# Substitutions in an antibody Fv against a Nocardia ABM domain-containing protein

A lysine stood on a helix in the middle of the site, with proline and alanine nearby and acidic residues farther out. The target carrying it was an ABM domain-containing protein from Nocardia, and the binder was an antibody Fv. All structures and binding outcomes described here were computed, not measured.

Target sequence: MSTLTLNVRFAAKPGREAELREVLQEMIEPTLAEHGCLGYELYLHPTDPSRVVLLEEWVDADALAAHFETPHLKQCAAALDDILVEPFQLRRFTEI

Starting Fv: VH: QVQLQESGPGLVKPSQTLSLTCTVSGYSDPSLFAVNWIRQHPGKGLEWIGYIISERNTNYNPSLKSRVTISRDTSKNQFSLKLSSVTAADTAVYYCARLLVIEEYWGQGTLVTVSS VL: DVVMTQSPLSLPVTLGQPASISCRSSQSLQMSRGYNFLEWFQQRPGQSPRLLIYGASILKSGVPDRFSGSGSGTDFTLKISRVEAEDVGVYYCYQDLQLPYTFGQGTKLEIK

Computed backbone of the complex, before any changes:
């Protein structure tokens, strides 16, 4: 299988937690409409509002790379530059 | 730290193919790295040539589309620009660049002169 | 193609004085939630361009706060509140909403 499953971790600056969640929520609908997006789910940490995770599934690496050139991703990335305490952390997983 | 560096011949004869390489270092996940090629004519402004996301996902400026090919070799973290049938109008400084605002990087630029 | 038109193309300025550069796009660069796909780049003599401002008005980390951007839709402005010697160079507006991506002609800022 050549599908990609991603866990992307975000950490908001203090006071920017709700803004982080809103920015990422706005990504869901347009990302699910992209060719090759198989899943795009946002998860909140139960006790730490600064921590947010996206679980993403993409048909292949080309689909994921194209995602980074969409207007909705570019808008999100611009917002995140000021919101995040550190760059997001992307981990790729393979099925066993 | 991420660095981009252009390389290739500085002099190309008219009607030949201009060929440049962009080498990326310090970036560990090439599947996330899309590259733009941009040129700057002497005494003039910047012109976007095109980008490559993957071997099958490229976009070119329509003004150059018939003559330009951008490709990548992820095993070497390298991207190439080929521009065919060059004329003196193609004399410029050529840049490779990552232009996502959270990940903005430019190469140093390389001057290519098209002259007999 | 989205045509980006800068004014002025040459801008001589006295040290310590303000500077203002206009950029107009032939089509709106604004999308959902009001974000504008308009960036300002600075190119110092002999150097590669660098990003100053994105989203029309958001200052890139590490850029001095004497730089500011404003505008929306089709009309945008870059301002320098107090020009310093290191500000000499060419300034470009740039859009990456619609392919092909396009730059303005550039504004050359010089100290007079």
């Amino acid at each position: 299988m050549s599908t990609l499953t991603l866990n992307v971790r975000f950490a908001a600056k203090p006071g920017r937690e709700a803004e982080l969640r809103e920015v990422l929520q706005e990504m869901i609908e347009p990302t699910l409409a992209e060719h090759g997006c198989l899943g795009y789910e946002l998860y909140l940490h139960p006790t730490d509002p600064s921590r947010v995770v996206l679980l993403e599934e993409w048909v292949d690496a080309d689909a994921l790379a194209a995602h980074f050139e969409t207007p909705h991703l570019k808008q999100c990335a611009a917002a995140l530059d000021d919101i995040l305490v550190e760059p997001f952390q992307l981990r790729r997983f393979t099925e066993i | 730290q991420v660095q981009l560096q252009e390389s290739g011949p500085g002099l190309v004869k008219p009607s030949q193919t201009l060929s440049l390489t962009c080498t990326v270092s310090g970036y560990s996940d090439p599947s996330l790295f899309a590259v733009n090629w941009i040129r700057q004519h002497p005494g003039k402004g910047l012109e976007w040539i095109g980008y490559i996301i993957s071997e099958r996902n490229t976009n070119y400026n329509p003004s150059l589309k018939s003559r330009v090919t951008i490709s990548r070799d992820t095993s070497k973290n390298q991207f190439s620009l080929k521009l065919s049938s060059v004329t003196a109008a193609d004399t410029a400084v050529y840049y490779c660049a990552r232009l996502l605002v959270i990940e903005e990087y430019w190469g140093q630029g390389t001057l290519v002169t098209v002259s007999s | 193609d989205v045509v980006m038109t800068q004014s002025p193309l040459s801008l001589p300025v006295t040290l310590g004085q303000p500077a203002s550069i206009s950029c107009r796009s032939s089509q709106s660069l604004q999308m959902s939630r009001g974000y504008n796909f308009l960036e300002w780049f600075q190119q110092r003599p002999g150097q590669s361009p660098r990003l100053l401002i994105y989203g029309a008005s958001i200052l890139k980390s590490g850029v001095p706060d004497r730089f500011s951007g404003s505008g929306s839709g089709t009309d945008f402005t870059l301002k320098i509140s107090r020009v310093e010697a290191e500000d000499v160079g060419v300034y470009y507006c740039y859009q990456d909403l619609q392919l092909p991506y396009t730059f303005g002609q550039g504004t050359k800022l010089e100290i007079k």

Numbering is sequential along each chain. HC and LC mark the antibody's heavy and light chains, and residues without a prefix belong to the target. Each candidate was made from, and compared with, the best design so far, called the parent sequence.

## 1. LC D96I

LC D96, in CDR-L3, formed a salt bridge and a backbone hydrogen bond with K74, the central lysine. Isoleucine here was predicted to destabilize the complex and was not kept. No reliable binding pose emerged, probably because a hydrocarbon side chain could not offset the lysine's charge.

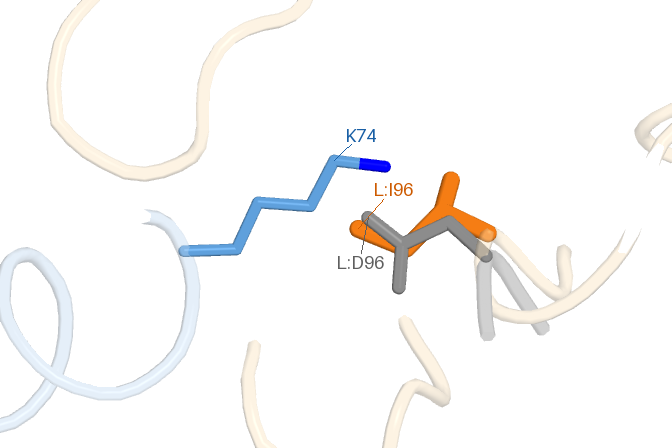
LC D96I near K74, with the old side chain in gray, the new one in orange and target residues in blue. Here and below, any dashes link polar atoms that lie close in one sampled model; a bond that most other predictions lack is treated as absent in the text.

## 2. HC A34K

HC A34, in CDR-H1, grazed E69. The model predicted a less stable complex with lysine, so alanine stayed. The binding geometry became uncertain. Although lysine could in principle pair with E69, it may have been too long for the space or repelled by K74.

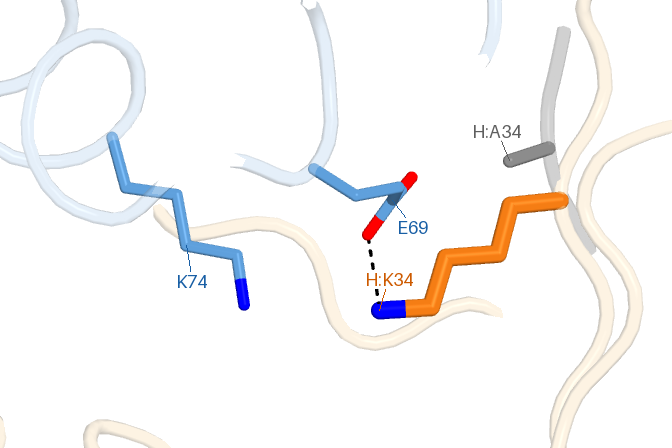
HC A34K with E69 and K74.

## 3. LC S32G + LC Y35V

In CDR-L1, LC S32 had no lasting target contact, while LC Y35 lay against Q75 and A78. The pair was predicted to destabilize the complex and was dropped. The Fv could not be placed with confidence. Lost aromatic packing or a loop loosened by glycine could have been responsible.

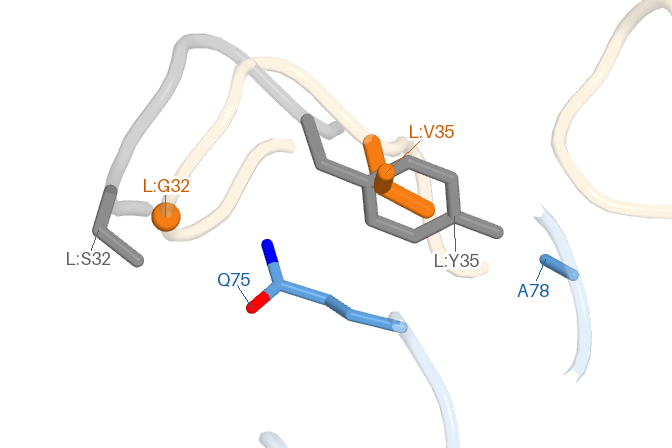
LC S32G + LC Y35V with Q75 and A78.

## 4. HC I102T

HC I102, in CDR-H3, rested against F88. Threonine was predicted to stabilize the complex and entered the parent sequence. It only brushed D81, and HC L100 lost its packing with L73, K74 and A77. These contacts did not explain the gain, though a small polar residue may have better suited the vicinity of an aspartate.

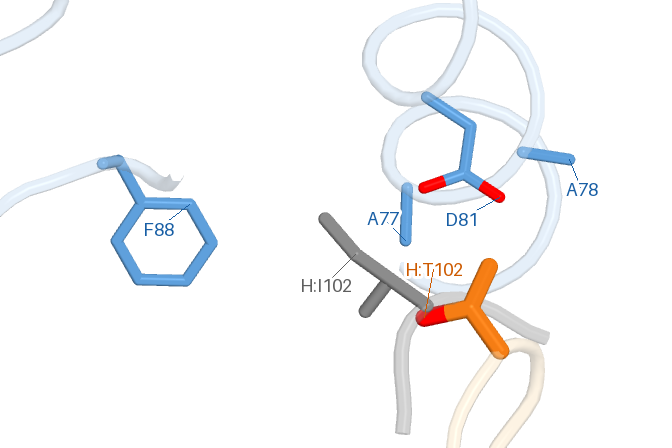
HC I102T with A77, A78, D81 and F88.

## 5. LC F37I + LC L97S

LC F37, in CDR-L1, contacted P71 and K74, and LC L97, in CDR-L3, also met P71. Predicted stability was essentially unchanged, and the parent sequence was retained. Isoleucine held P71 but not K74, while serine only skimmed P71. This patch apparently tolerated smaller side chains.

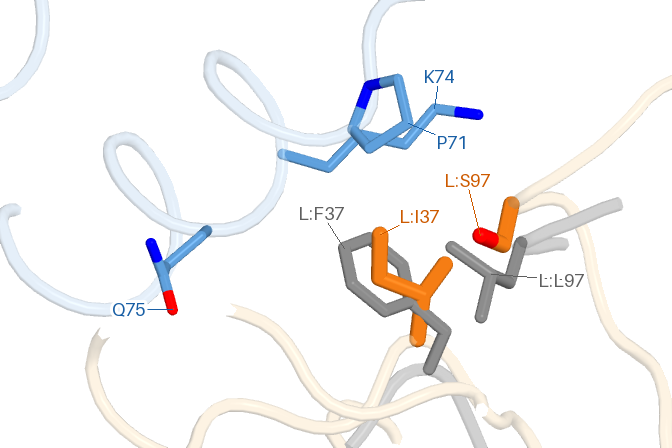
LC F37I + LC L97S with P71, K74 and Q75.

## 6. HC S31R + HC N57G

HC S31, in CDR-H1, lightly contacted A61, A65 and R92, and HC N57, in CDR-H2, grazed A66. Together the substitutions were predicted to destabilize the complex severely, and neither was kept. No dependable pose remained. Arginine beside R92 may have caused repulsion, but the glycine's effect was not tested separately.

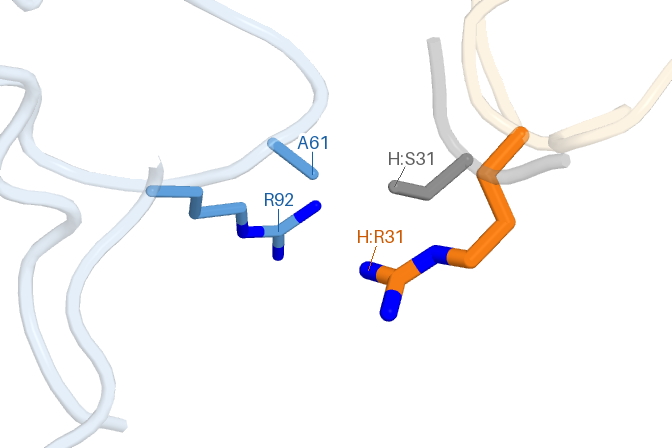
HC S31R with A61 and R92.

## 7. HC I53Y + LC D96N

HC I53, in CDR-H2, covered A65, A66 and E69, while LC D96 held K74 through charge, hydrogen bonding and packing. A large predicted destabilization ruled this candidate out, and its pose was unresolved. Tyrosine may have crowded the helix surface, or asparagine may have failed, like isoleucine earlier, to balance K74.

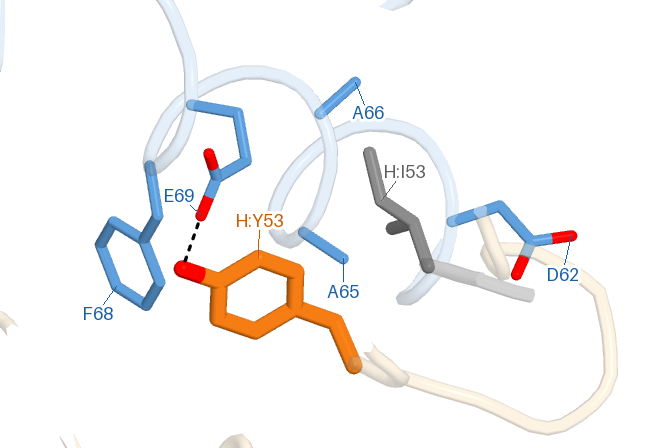
HC I53Y with D62, A65, A66, F68 and E69.

## 8. LC M31F

LC M31, in CDR-L1, touched P71. With phenylalanine the complex was predicted to be more stable, and the substitution was carried forward. The ring reached H72 and Q75 as well as P71. This broader packing probably outweighed the loss of the backbone hydrogen bond between LC D96 and K74.

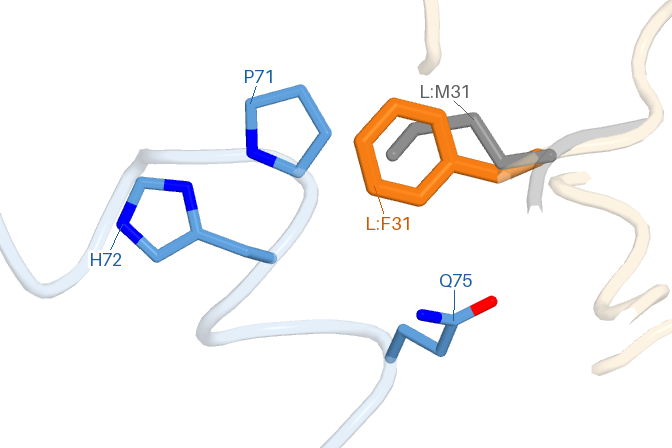
LC M31F with P71, H72 and Q75.

## 9. HC T102I + LC F37Y

HC T102 lay at the margin of A77 and D81, and LC F37 nestled against P71, K74 and Q75. This combination was predicted to destabilize the complex strongly and was discarded. It gave no trustworthy pose. Restoring isoleucine presumably undid an earlier gain, but the starting design had docked with that residue, so crowding by the added hydroxyl may also have contributed.

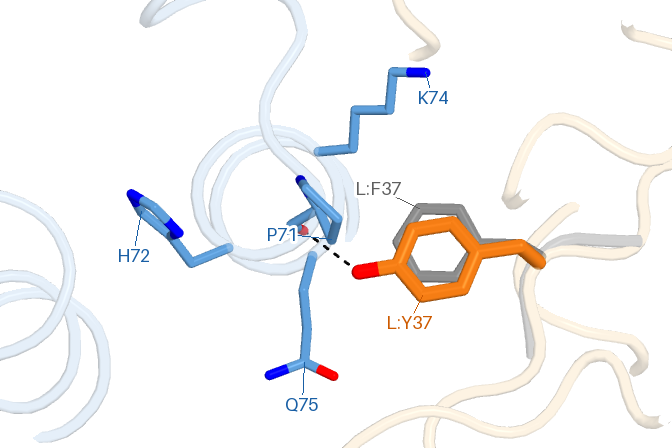
LC F37Y with P71, H72, K74 and Q75.

## 10. HC S54R

HC S54, in CDR-H2, sat against D62. Predicted stability fell sharply with arginine, and serine was retained. The model found no convincing placement. Despite the complementary charge, a position so close to the helix probably lacked room for a long side chain.

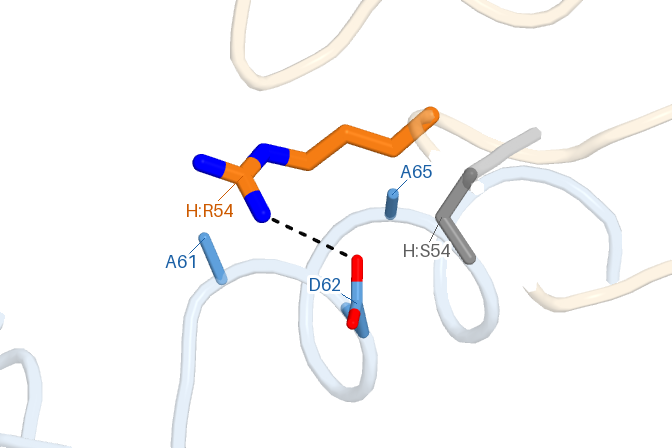
HC S54R with A61, D62 and A65.

## 11. HC T102P

HC T102 made only glancing contact with A77 and D81. Proline was predicted to destabilize the complex and was not adopted. It pressed against D81, while HC V101 lost contact with A78. Its rigid ring may have distorted CDR-H3, and like isoleucine it offered the aspartate no hydroxyl.

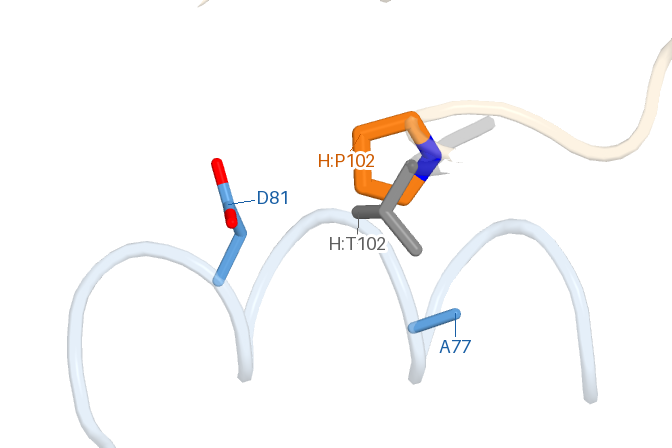
HC T102P with A77 and D81.

## 12. HC L100Y

HC L100, in CDR-H3, leaned on K74. Tyrosine was predicted to stabilize the complex and joined the parent sequence. It contacted F68, E69 and K74 and hydrogen-bonded to the F68 backbone. Elsewhere, HC R98 gained a salt bridge with E69, and HC S54 exchanged packing for a hydrogen bond with D62. These gains apparently outweighed the loss of the LC D96 bridge to K74 and the HC I53 contact with A66.

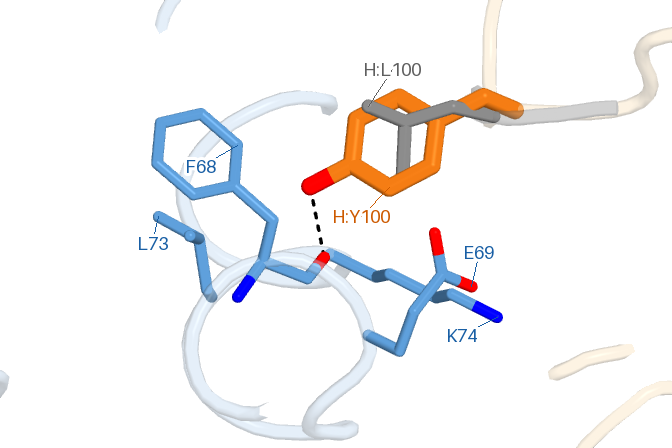
HC L100Y with F68, E69, L73 and K74.

## 13. HC L32F + LC S32R

HC L32, in CDR-H1, lay against L64, A65 and F68, and LC S32 now hydrogen-bonded to Q75. The prediction was a destabilized complex, so both original residues stayed. Phenylalanine extended the contacts to A61 and R92, arginine made a backbone hydrogen bond with Q75, and HC S31 lost its hydrogen bond to R92. The ring may have disturbed that bond, although neither substitution was isolated.

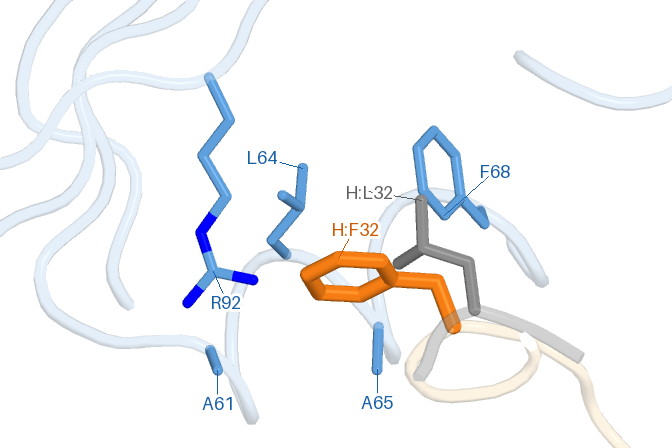
HC L32F with A61, L64, A65, F68 and R92.

## 14. LC F31Y

LC F31 spanned P71, H72 and Q75. Tyrosine was predicted neither to stabilize nor to destabilize the complex appreciably, and phenylalanine remained. The same residues were contacted, while HC A34 gained packing with E69 and LC F37 with Q75. The ring seemed to matter here, and the hydroxyl very little.

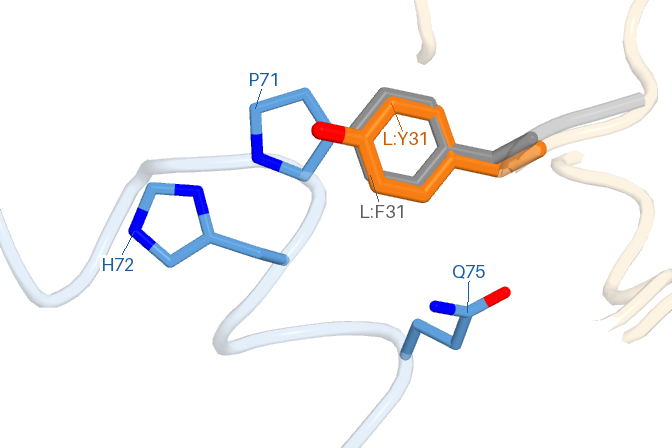
LC F31Y with P71, H72 and Q75.

## 15. HC V101L + LC Y101R

HC V101, in CDR-H3, contacted K74, A77 and A78, while LC Y101, in CDR-L3, only brushed K74. The pair was predicted to stabilize the complex, and both were carried forward. Leucine kept the same partners, and the LC D96 bridge to K74 returned, although arginine placed a like charge near that lysine. Better filling by leucine or the restored bridge may explain the gain, but neither substitution could be credited alone.

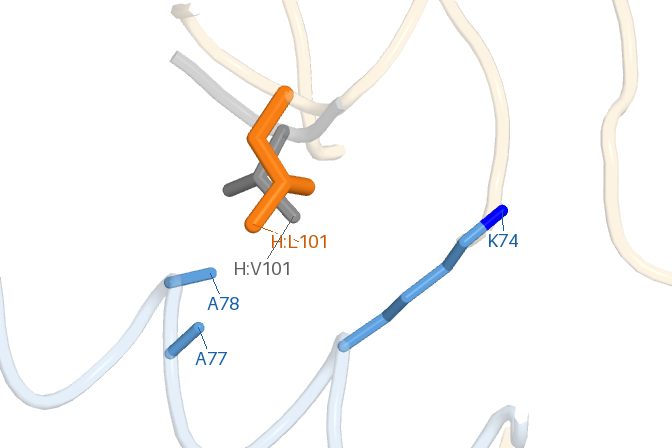
HC V101L with K74, A77 and A78.

## 16. HC L99S + LC I58K

Neither HC L99, in CDR-H3, nor LC I58, in CDR-L2, had a persistent target contact. Greater stability was predicted for this candidate, which became the parent sequence. Lysine lay along A78 and formed a salt bridge with D82, while serine grazed E69. HC L101 reached F68 and L73, and HC A34 met E69, whereas HC Y100 kept only its packing with F68. The new charge pair and the repacked CDR-H3 were both plausible causes.

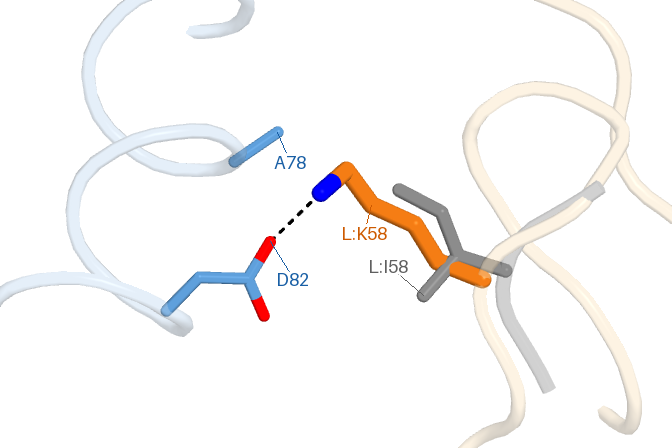
LC I58K with A78 and D82.

## 17. HC Y100S

HC Y100 rested against F68. Serine was predicted to destabilize the complex, so tyrosine was kept. The smaller residue made no lasting target contact, and the HC S31 hydrogen bond to R92 disappeared. As tyrosine had also outperformed leucine, a large ring able to reach F68 appeared useful.

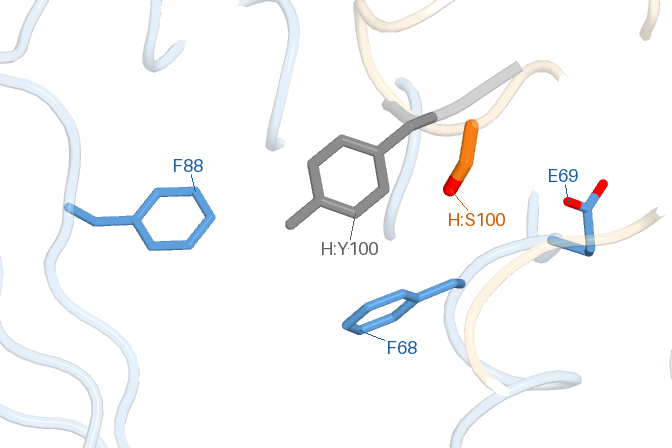
HC Y100S with F68, E69 and F88.

## 18. HC S99D

HC S99 just reached E69. Aspartate left predicted stability about the same and was not adopted. It formed a salt bridge with K74, while HC L101 gained a backbone hydrogen bond with K74 and LC R101 paired with E69. Repulsion between the aspartate and E69 may have cancelled these benefits.

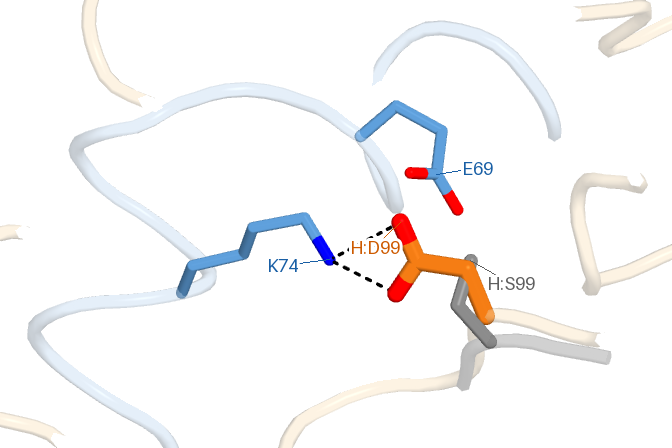
HC S99D with E69 and K74.

## The final design and the target's preferences

Candidate 16 was the best overall, with a confidently modelled interface and far greater predicted stability than the starting complex. It carried HC L99S + HC L100Y + HC V101L + HC I102T and LC M31F + LC I58K + LC Y101R.

Final Fv: VH: QVQLQESGPGLVKPSQTLSLTCTVSGYSDPSLFAVNWIRQHPGKGLEWIGYIISERNTNYNPSLKSRVTISRDTSKNQFSLKLSSVTAADTAVYYCARSYLTEEYWGQGTLVTVSS VL: DVVMTQSPLSLPVTLGQPASISCRSSQSLQFSRGYNFLEWFQQRPGQSPRLLIYGASKLKSGVPDRFSGSGSGTDFTLKISRVEAEDVGVYYCYQDLQLPRTFGQGTKLEIK

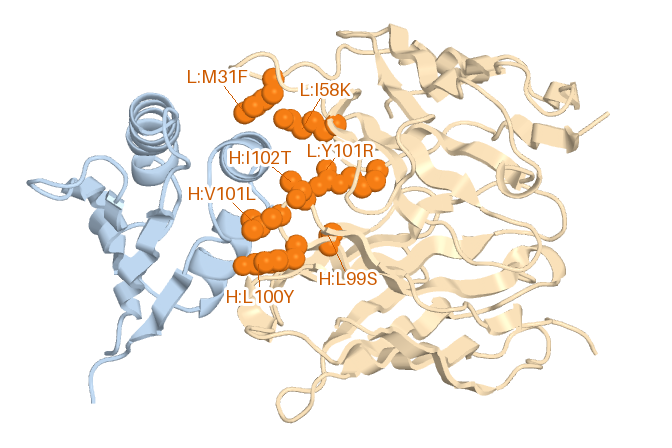
The whole final complex, with the target in pale blue, the binder in pale orange and side chains that differ from the start as orange spheres.

The predictions favored nonpolar packing along the helices: an aromatic ring at LC 31 over P71, H72 and Q75, tyrosine at HC 100 against F68, and, in the final model, leucine at HC 101 among F68, L73, A77 and F88. HC L32, HC I53 and LC Y35 extended this surface.

Polar partners completed the modelled interface. Aspartate was preferred at LC 96, facing K74, and threonine at HC 102, which ultimately hydrogen-bonded to D81, as did LC Y54. Around the rim, LC K58 paired with D82, LC R33 with E26 and HC D29 with R92, while HC S31 and HC S54 hydrogen-bonded to R92 and D62.

The predictions disfavored long basic side chains at HC 34 and HC 54, even beside acidic target residues, as well as isoleucine at LC 96, serine at HC 100, and proline or isoleucine at HC 102. Larger residues at HC 31, HC 32, HC 53, LC 32 and LC 37 also warranted caution, although each was tested only alongside another substitution.